Scientist: The target is 2-phospho-L-lactate guanylyltransferase, with this sequence: MKTAAVIPVKTFSNAKTRLQLPVEKIEELCKIMLEEILQVLSISPKIEKIIIVTKEKKAIEIAKKFNAVVIIDEKEEGVNQAVSLAEKYLLENNFVASMVFPQDIPGIKTQDIDFMLNYKTYPNFAIIVPSRKFDGTNALVRMPVDLMKTHYDNDSYRNHMATAKEHTRNVAMVFVKRIMLDIDDKEDLELFLEQNEKPDLVEKIRKILN

The starting minibinder is: MKISREELREVIKKFFKNFFKNESEEKFKKRFKDAMEAAEEFKELFPGVKVNFLDTDPDSVFLRIEPIKKKK

This is the structural model for those sequences.
């Protein structure tokens, strides 16, 4: 199953305002998190290609290190539009499945991807991983890549479940500990640091926060 | 194969206990309630569900909720 990972990446200076950090530290944090996520995706045997959808030049530089495809998102109108740009590329290049991840799940490990993609039933399926706060979607798998419209809006996991039902009976809601923790505010960051599942990454982040 | 509400409750509790053990009891209760609500909403959309819980090592805790499919 020819599968791509898709990561929409917002301009770093506009991200994570709830962390209440200086812009320079926010940019360093976004860089380190994206590098970690791309490293994990690059070694997954189930991911054929990584697609980065962005206008953030620092993310484009990082993408080159991991041989990712960059799709320029000049308007940065939101996650739905970014995913639509990637979907067009994926259809043109004969990908059959996609996994959409946010830019801010630094806890992800390669085995999480492998466990999710062990769910294969019919050629048409969807997998939805909610956020830990149950107000968003931290992973969306679609097979085929254009299976359904995306709903990266308020309560997105609910809308993704409802829309997936309209297109296929093969839908799974999946809880994955490390994927469900996105870093949006101080509480999220503290939880990630305290769990210490990635000690080298935790050390890098603590140096930024000093 | 159909999961009882109590079985679902116990599996979700196991999933969140190790993930959120450093959160306050109030926040743990909220996350657990939200997860139960999400699972019930899934059951409303897809009548007849099964749950697969996988704790294969300290690094991989995984819970999948999916419709039961009829077999011949």
């Amino acid at each position: 199953m020819k599968t791509a990972a898709v990561i929409p990446v917002k301009t770093f200076s506009n991200a994570k305002t709830r962390l209440q950090l200086p812009v320079e530290k926010i940019e360093e944090l976004c860089k380190i998190m994206l590098e970690e996520i791309l490293q994990v995706l690059s070694i997954s045997p189930k991911i054929e290609k990584i697609i980065i959808v962005t206008k953030e030049k620092k993310a484009i530089e990082i993408a080159k290190k991991f041989n990712a495809v960059v799709i320029i998102d000049e308007k940065e109108e939101g996650v739905n539009q970014a995913v639509s740009l990637a979907e067009k590329y994926l259809l043109e290049n004969n990908f059959v499945a996609s996994m959409v991840f946010p830019q801010d799940i630094p806890g992800i490990k390669t085995q999480d991807i492998d466990f999710m993609l062990n769910y294969k039933t019919y050629p048409n399926f969807a997998i939805i991983v909610p956020s830990r706060k149950f107000d968003g979607t931290n992973a969306l798998v679609r097979m085929p890549v254009d299976l359904m419209k995306t709903h990266y809006d308020n309560d997105s996991y609910r809308n993704h479940m409802a829309t997936a039902k309209e297109h296929t009976r093969n839908v799974a809601m999946v809880f994955v500990k490390r994927i469900m923790l996105d870093i949006d505010d101080k509480e999220d960051l503290e939880l990630f640091l305290e769990q210490n599942e990635k000690p080298d990454l935790v050390e890098k982040i603590r140096k930024i926060l000093n | 194969m159909k999961i009882s509400r109590e079985e679902l409750r116990e599996v979700i509790k196991k999933f969140f206990k190790n993930f959120f053990k450093n959160e306050s009891e109030e926040k743990f209760k909220k996350r657990f309630k939200d997860a139960m609500e999400a699972a019930e909403e899934f059951k409303e959309l897809f009548p007849g569900v099964k749950v697969n819980f996988l704790d294969t090592d300290p690094d991989s805790v995984f819970l999948r909720i999916e419709p039961i499919k009829k077999k011949k």

Colleague: All structures and binding outcomes here are computational predictions, and none has been measured.

Scientist: What does E37L do? The binder's E37, in helix 2, only grazes the target's R158.

Colleague: It is predicted to be neutral, so the starting design remains the reference. Leucine also just brushes R158. The position probably lies too far toward the edge of the interface for its charge to matter much.

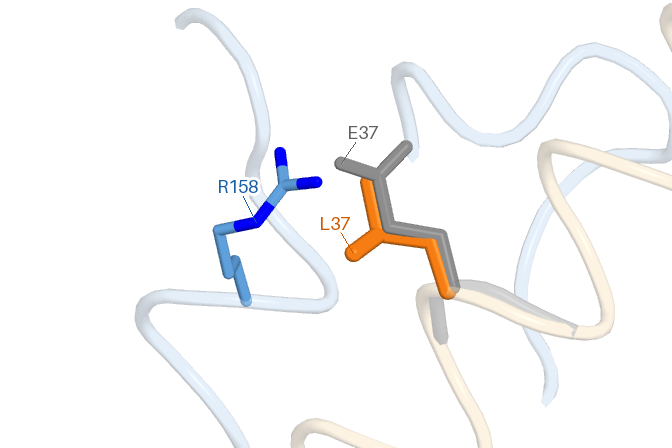
E37L near the target's R158, with the old side chain in gray, the new one in orange and target residues in blue. These views use one predicted model apiece and draw its polar contacts as dashes; some don't hold up in repeat predictions, and the text doesn't count them.

Scientist: And F46E? That phenylalanine, in the loop after helix 2, rests against the target's K165 and V171.

Colleague: This mutant is expected to reduce affinity sharply. Glutamate finds no stable partner, even with a lysine on offer. The binder shifts, and its L45 leaves the target's M161. The ring likely anchors this end by covering nonpolar surface, which a carboxylate does poorly.

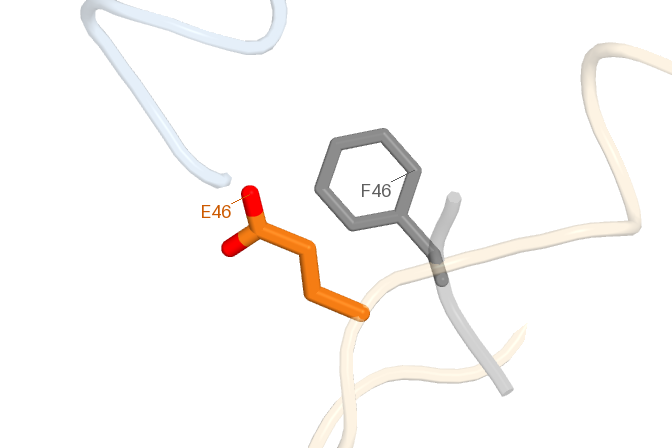
F46E, with the old binder superimposed on the new pose and no target residue near enough to show.

Scientist: In the binder's strand 2, R64 lies against the target's Y119, A172 and V174. How does R64I fare?

Colleague: It is predicted to be beneficial and becomes the reference. Isoleucine keeps Y119 and V174 and trades A172 for F115, while the binder's E66 gains a hydrogen bond to Y119. A branched hydrocarbon probably suits this hydrophobic patch better than a flexible, charged arginine, and isoleucine also favors strands.

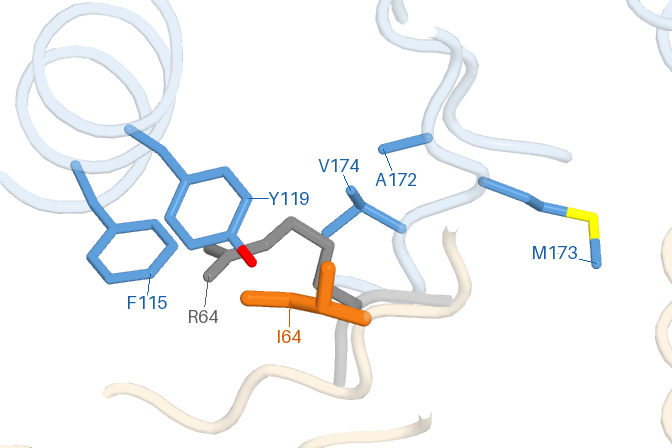
R64I beside the target's F115, Y119, A172, M173 and V174.

Scientist: What about A35V, where helix 2 meets the target's F134 and F175?

Colleague: The prediction is strongly deleterious. Valine touches the same rings, but the binder's F16 loses the target's F175, and its R31 loses the target's K133. The space seems too tight for a branched side chain, which may push the neighbors away. Valine is also less comfortable in a helix.

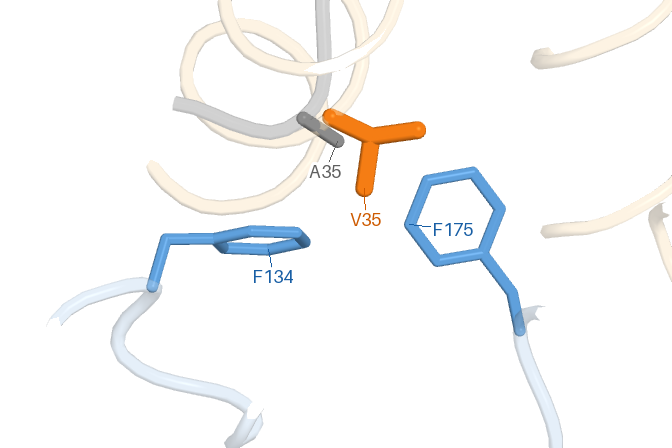
A35V against the target's F134 and F175.

Scientist: Further along that helix, E41 forms a salt bridge with the target's R158 and a hydrogen bond with its Y157. What happens with E41P?

Colleague: A large drop in affinity is expected. Proline makes no lasting contact with the target, and even the distant salt bridge from the binder's E23 to the target's R132 disappears. Proline removes the charge and can distort a helix, and this mutant cannot separate those effects.

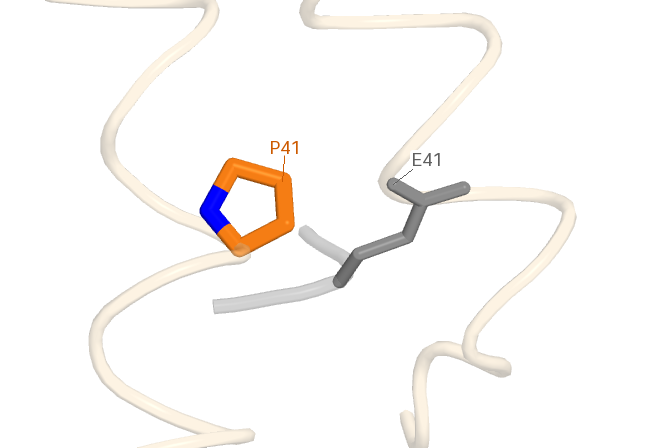
E41P, with the old binder overlaid on the new pose and no target residue within drawing range.

Scientist: Back at the alanine that meets the target's F134 and F175, what does A35G give?

Colleague: That replacement is predicted to be neutral, and alanine stays. Glycine makes only faint contact with either ring. Taken with the valine result, this suggests that staying small matters more here than the contact the methyl group supplies.

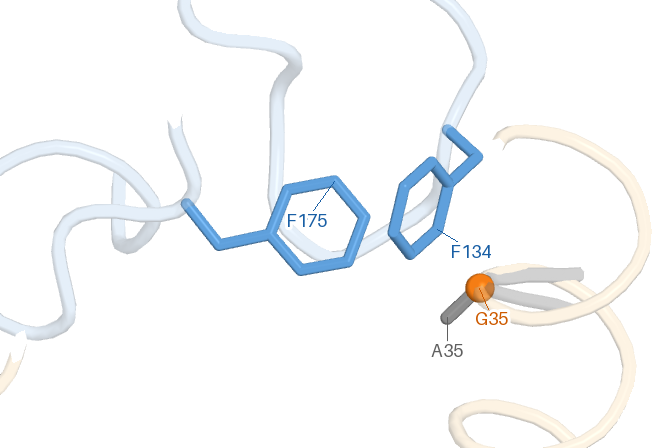
A35G next to the target's F134 and F175.

Scientist: The binder's F42, also in helix 2, nestles among the target's M161, V171, A172 and M173. How about F42H?

Colleague: Histidine is predicted to be severely deleterious. It retains M161, V171 and M173 and donates a hydrogen bond to the V171 backbone, but loses A172. The binder's L45 also comes away from the target's M161 and A162. One hydrogen bond apparently cannot pay for burying a smaller, polar ring in a greasy pocket.

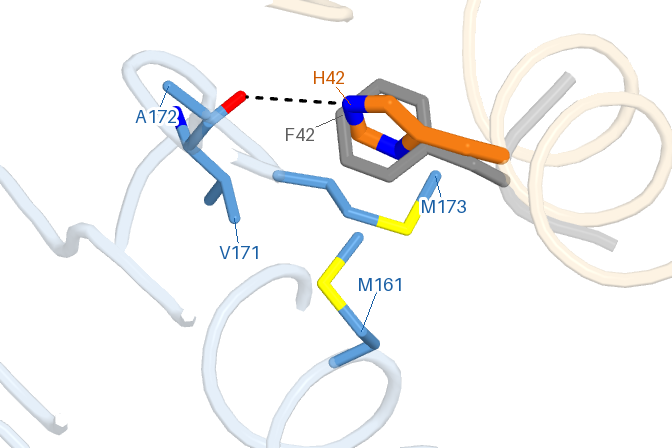
F42H among the target's M161, V171, A172 and M173.

Scientist: What of N22G? This asparagine, in the loop between the helices, skims the target's L191 and E194.

Colleague: Expected affinity is essentially unchanged. Glycine retains just a light touch on E194, and a backbone hydrogen bond to the target's Q195 passes from the binder's F19 to its K21. The loop seems able to adjust without the asparagine side chain.

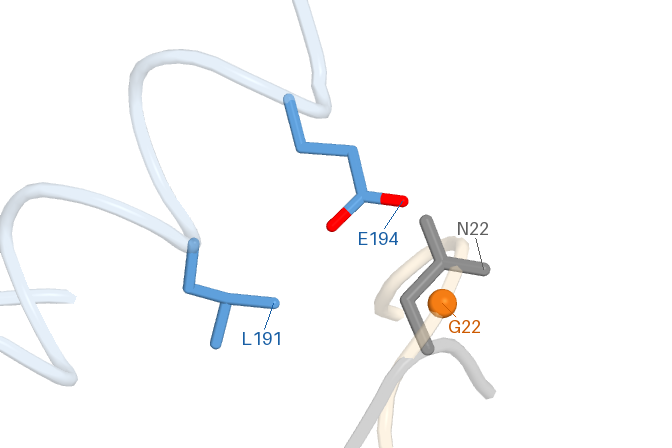
N22G near the target's L191 and E194.

Scientist: In strand 2, I65 pairs backbone to backbone with the target's M173. Does I65V change anything?

Colleague: It comes out neutral in the predictions. Valine preserves the backbone hydrogen bond and also leans against M173. Both residues are branched and suit strands, so the pairing probably works equally well with either.

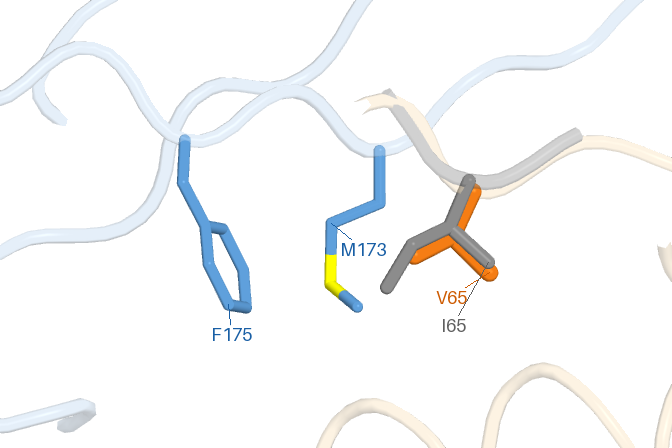
I65V alongside the target's M173 and F175.

Scientist: And K27R, at the helix 2 lysine that forms a salt bridge with the target's E187?

Colleague: No real change in affinity is predicted. Arginine lies against E187 and makes the same salt bridge. Either long, positive side chain appears to serve, though this doesn't test whether the charge is necessary.

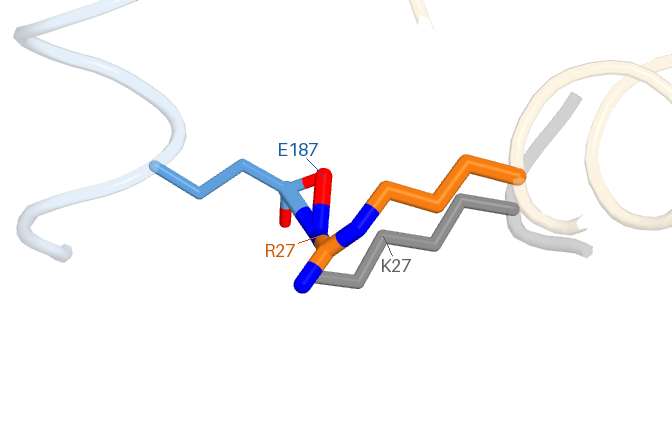
K27R facing the target's E187.

Scientist: In helix 1, F19 contacts the target's K177, and its backbone forms a hydrogen bond with the target's Q195. What does F19M do?

Colleague: The mutant is predicted to be neutral, so it isn't carried forward. Methionine maintains both interactions and also reaches the target's M180. An aromatic ring seems unnecessary here, and the added contact brings no evident gain.

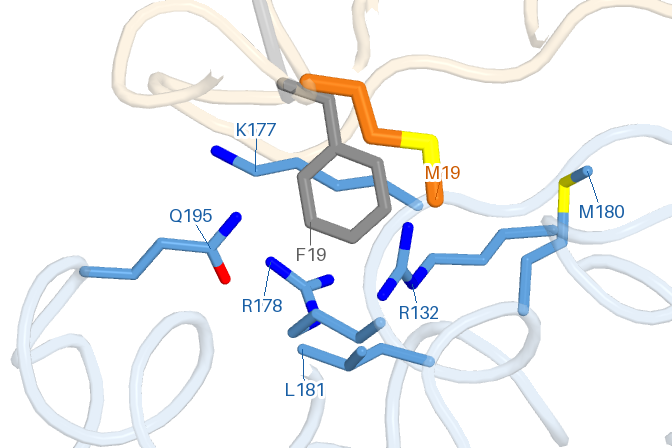
F19M amid the target's R132, K177, R178, M180, L181 and Q195.

Scientist: The binder's L63, in strand 2, touches the target's F175 and shares a backbone hydrogen bond with it. How does L63W turn out?

Colleague: Tryptophan is expected to reduce affinity greatly. Both interactions with F175 survive, although the binder's F15 loses the target's V176. That loss also occurs in neutral mutants, so the contacts don't explain the outcome. The bulky ring may crowd the binder's core where it meets the target.

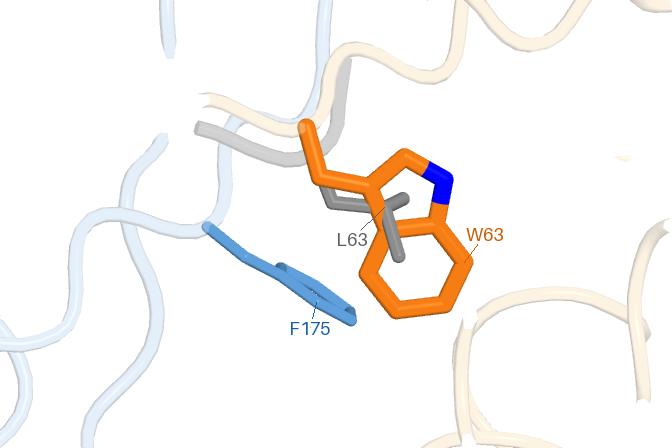
L63W against the target's F175.

Scientist: In the current reference, E37 has no persistent contact with the target. What about E37D?

Colleague: Its predicted effect is neutral. The shorter aspartate makes no lasting contact either. As with leucine, this fits a position that contributes little to the interface.

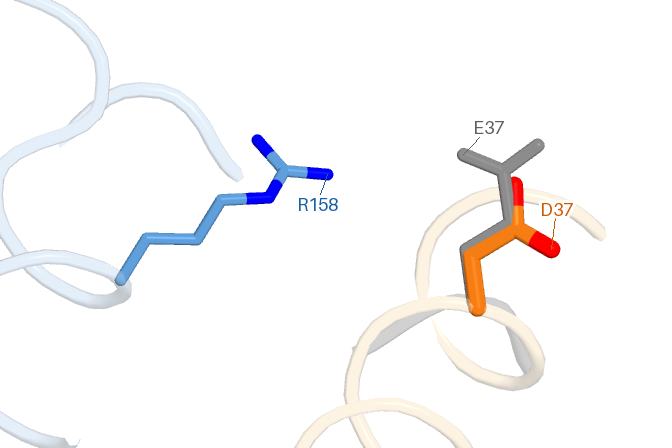
E37D with the target's R158 nearby.

Scientist: D59, in the loop before strand 2, makes a hydrogen bond through its backbone to the target's R178. And D59Y?

Colleague: Affinity is expected to stay about level. Tyrosine keeps that bond and adds no steady contact. Because the main chain does the work, even this big change in size and charge presumably matters little.

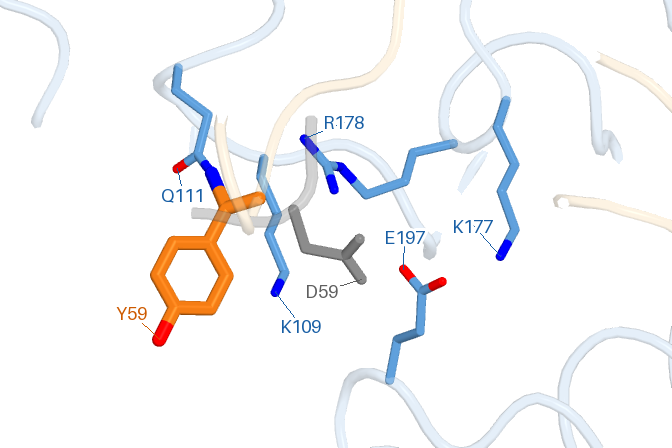
D59Y near the target's K109, Q111, K177, R178 and E197.

Scientist: Returning to the glutamate that engages the target's Y157 and R158, how does E41D compare?

Colleague: It is predicted to be neutral. Aspartate holds the salt bridge to R158 but gives up the closer packing and the hydrogen bond to Y157, so those seem dispensable. The proline penalty more likely came from losing the charge, disturbing the helix, or both.

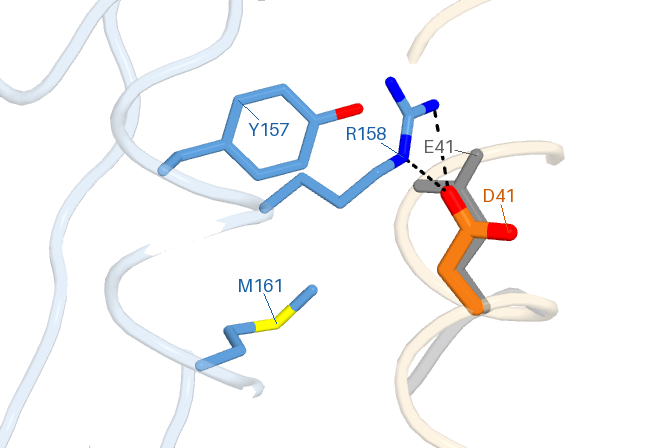
E41D beside the target's Y157, R158 and M161.

Scientist: What about F19A? The reference still has phenylalanine there, touching the target's K177 and bonding through its backbone to the target's Q195.

Colleague: Alanine is expected to enhance affinity, and this mutant, which retains R64I, becomes the reference. Both interactions persist. The binder's N22 gains a hydrogen bond to the backbone of the target's E194, and its R31 now meets the target's R132. Removing bulk may let the neighboring region settle closer, which the still sizable methionine would not allow. Alanine also favors helices.

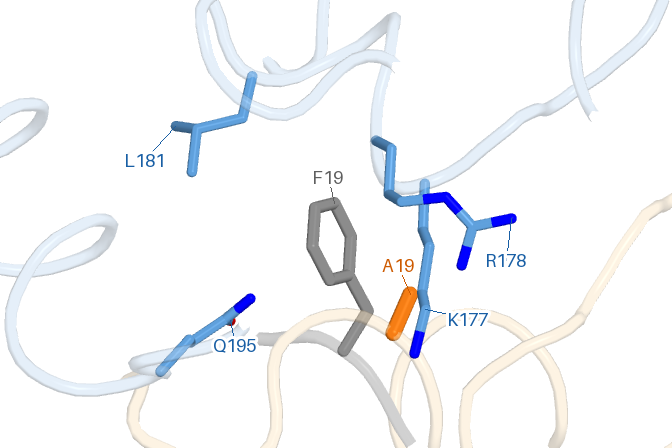
F19A near the target's K177, R178, L181 and Q195.

Scientist: The binder's F46 now lies against the target's K165, R169 and V171. What does F46K do?

Colleague: The replacement is predicted to be deleterious. Lysine forms a hydrogen bond to the K165 backbone but loses the ring's packing, and the binder's L45 parts from the target's A162. Nearby positive charges may repel it. Since glutamate also fares badly, though, the shared cause is probably the missing hydrophobic ring.

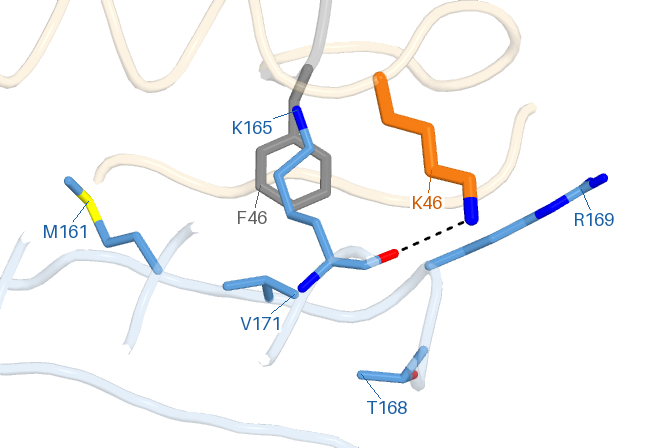
F46K near the target's M161, K165, T168, R169 and V171.

Scientist: Just after helix 1, the binder's F20 sits against the target's R132 and K177. How does F20Y do?

Colleague: The prediction is neutral, so phenylalanine stays. Tyrosine preserves both contacts and adds a hydrogen bond to the K177 backbone. That bond may only repay the cost of taking the hydroxyl out of water.

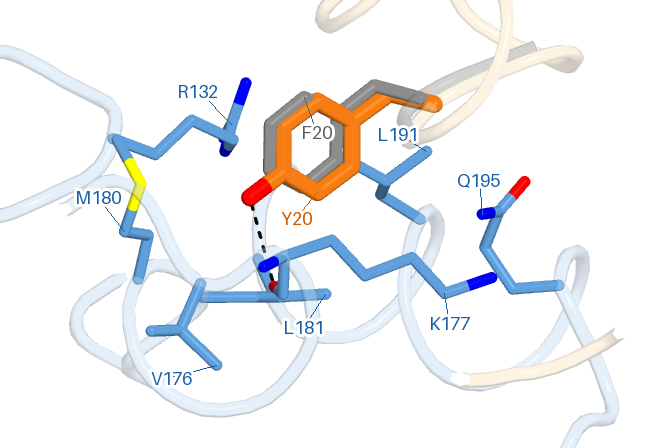
F20Y among the target's R132, V176, K177, M180, L181, L191 and Q195.

Scientist: Which design comes out best overall?

Colleague: The one carrying F19A/R64I, which is expected to enhance affinity over the start and has a confidently predicted interface. Its sequence is: MKISREELREVIKKFFKNAFKNESEEKFKKRFKDAMEAAEEFKELFPGVKVNFLDTDPDSVFLIIEPIKKKK

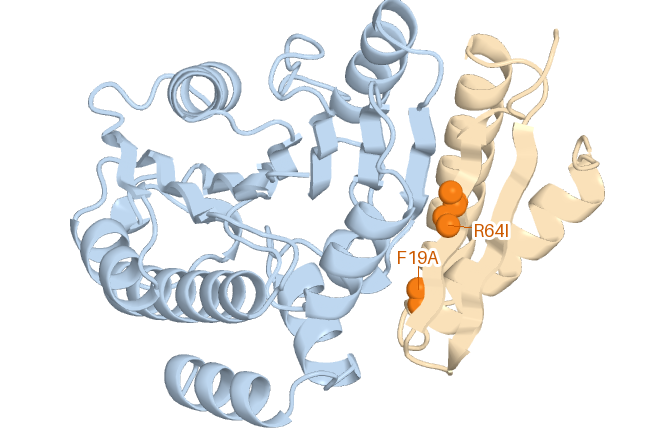
The final complex, with the target in pale blue, the binder in pale orange and the changed side chains, A19 and I64, as orange spheres.

Scientist: So what does this target want from a binder?

Colleague: The predictions favor a binder strand that pairs with the target's M173 and F175 through positions 65 and 63, with hydrophobic side chains around it. On the binder, that means isoleucine at 64 for the target's F115, Y119 and V174, leucine at 63, and isoleucine or valine at 65. Phenylalanine is favored at 42, for the pocket around the target's M161 and M173, and at 46, over the target's K165 and V171. The binder's F15 and F16 also cover the target's F175, but their importance is untested.

Small residues are favored elsewhere: alanine or glycine at binder position 35, and alanine at 19. Either acid at 41 pairs with the target's R158, and lysine or arginine at 27 pairs with its E187. Binder positions 20, 22, 37 and 59 tolerate the replacements tried, without predicted gain.

The predictions argue against extra bulk at 35 or 63, proline at 41, a polar ring at 42, and either charge at 46. Here, a good fit of size and hydrophobicity appears to count for more than an added hydrogen bond.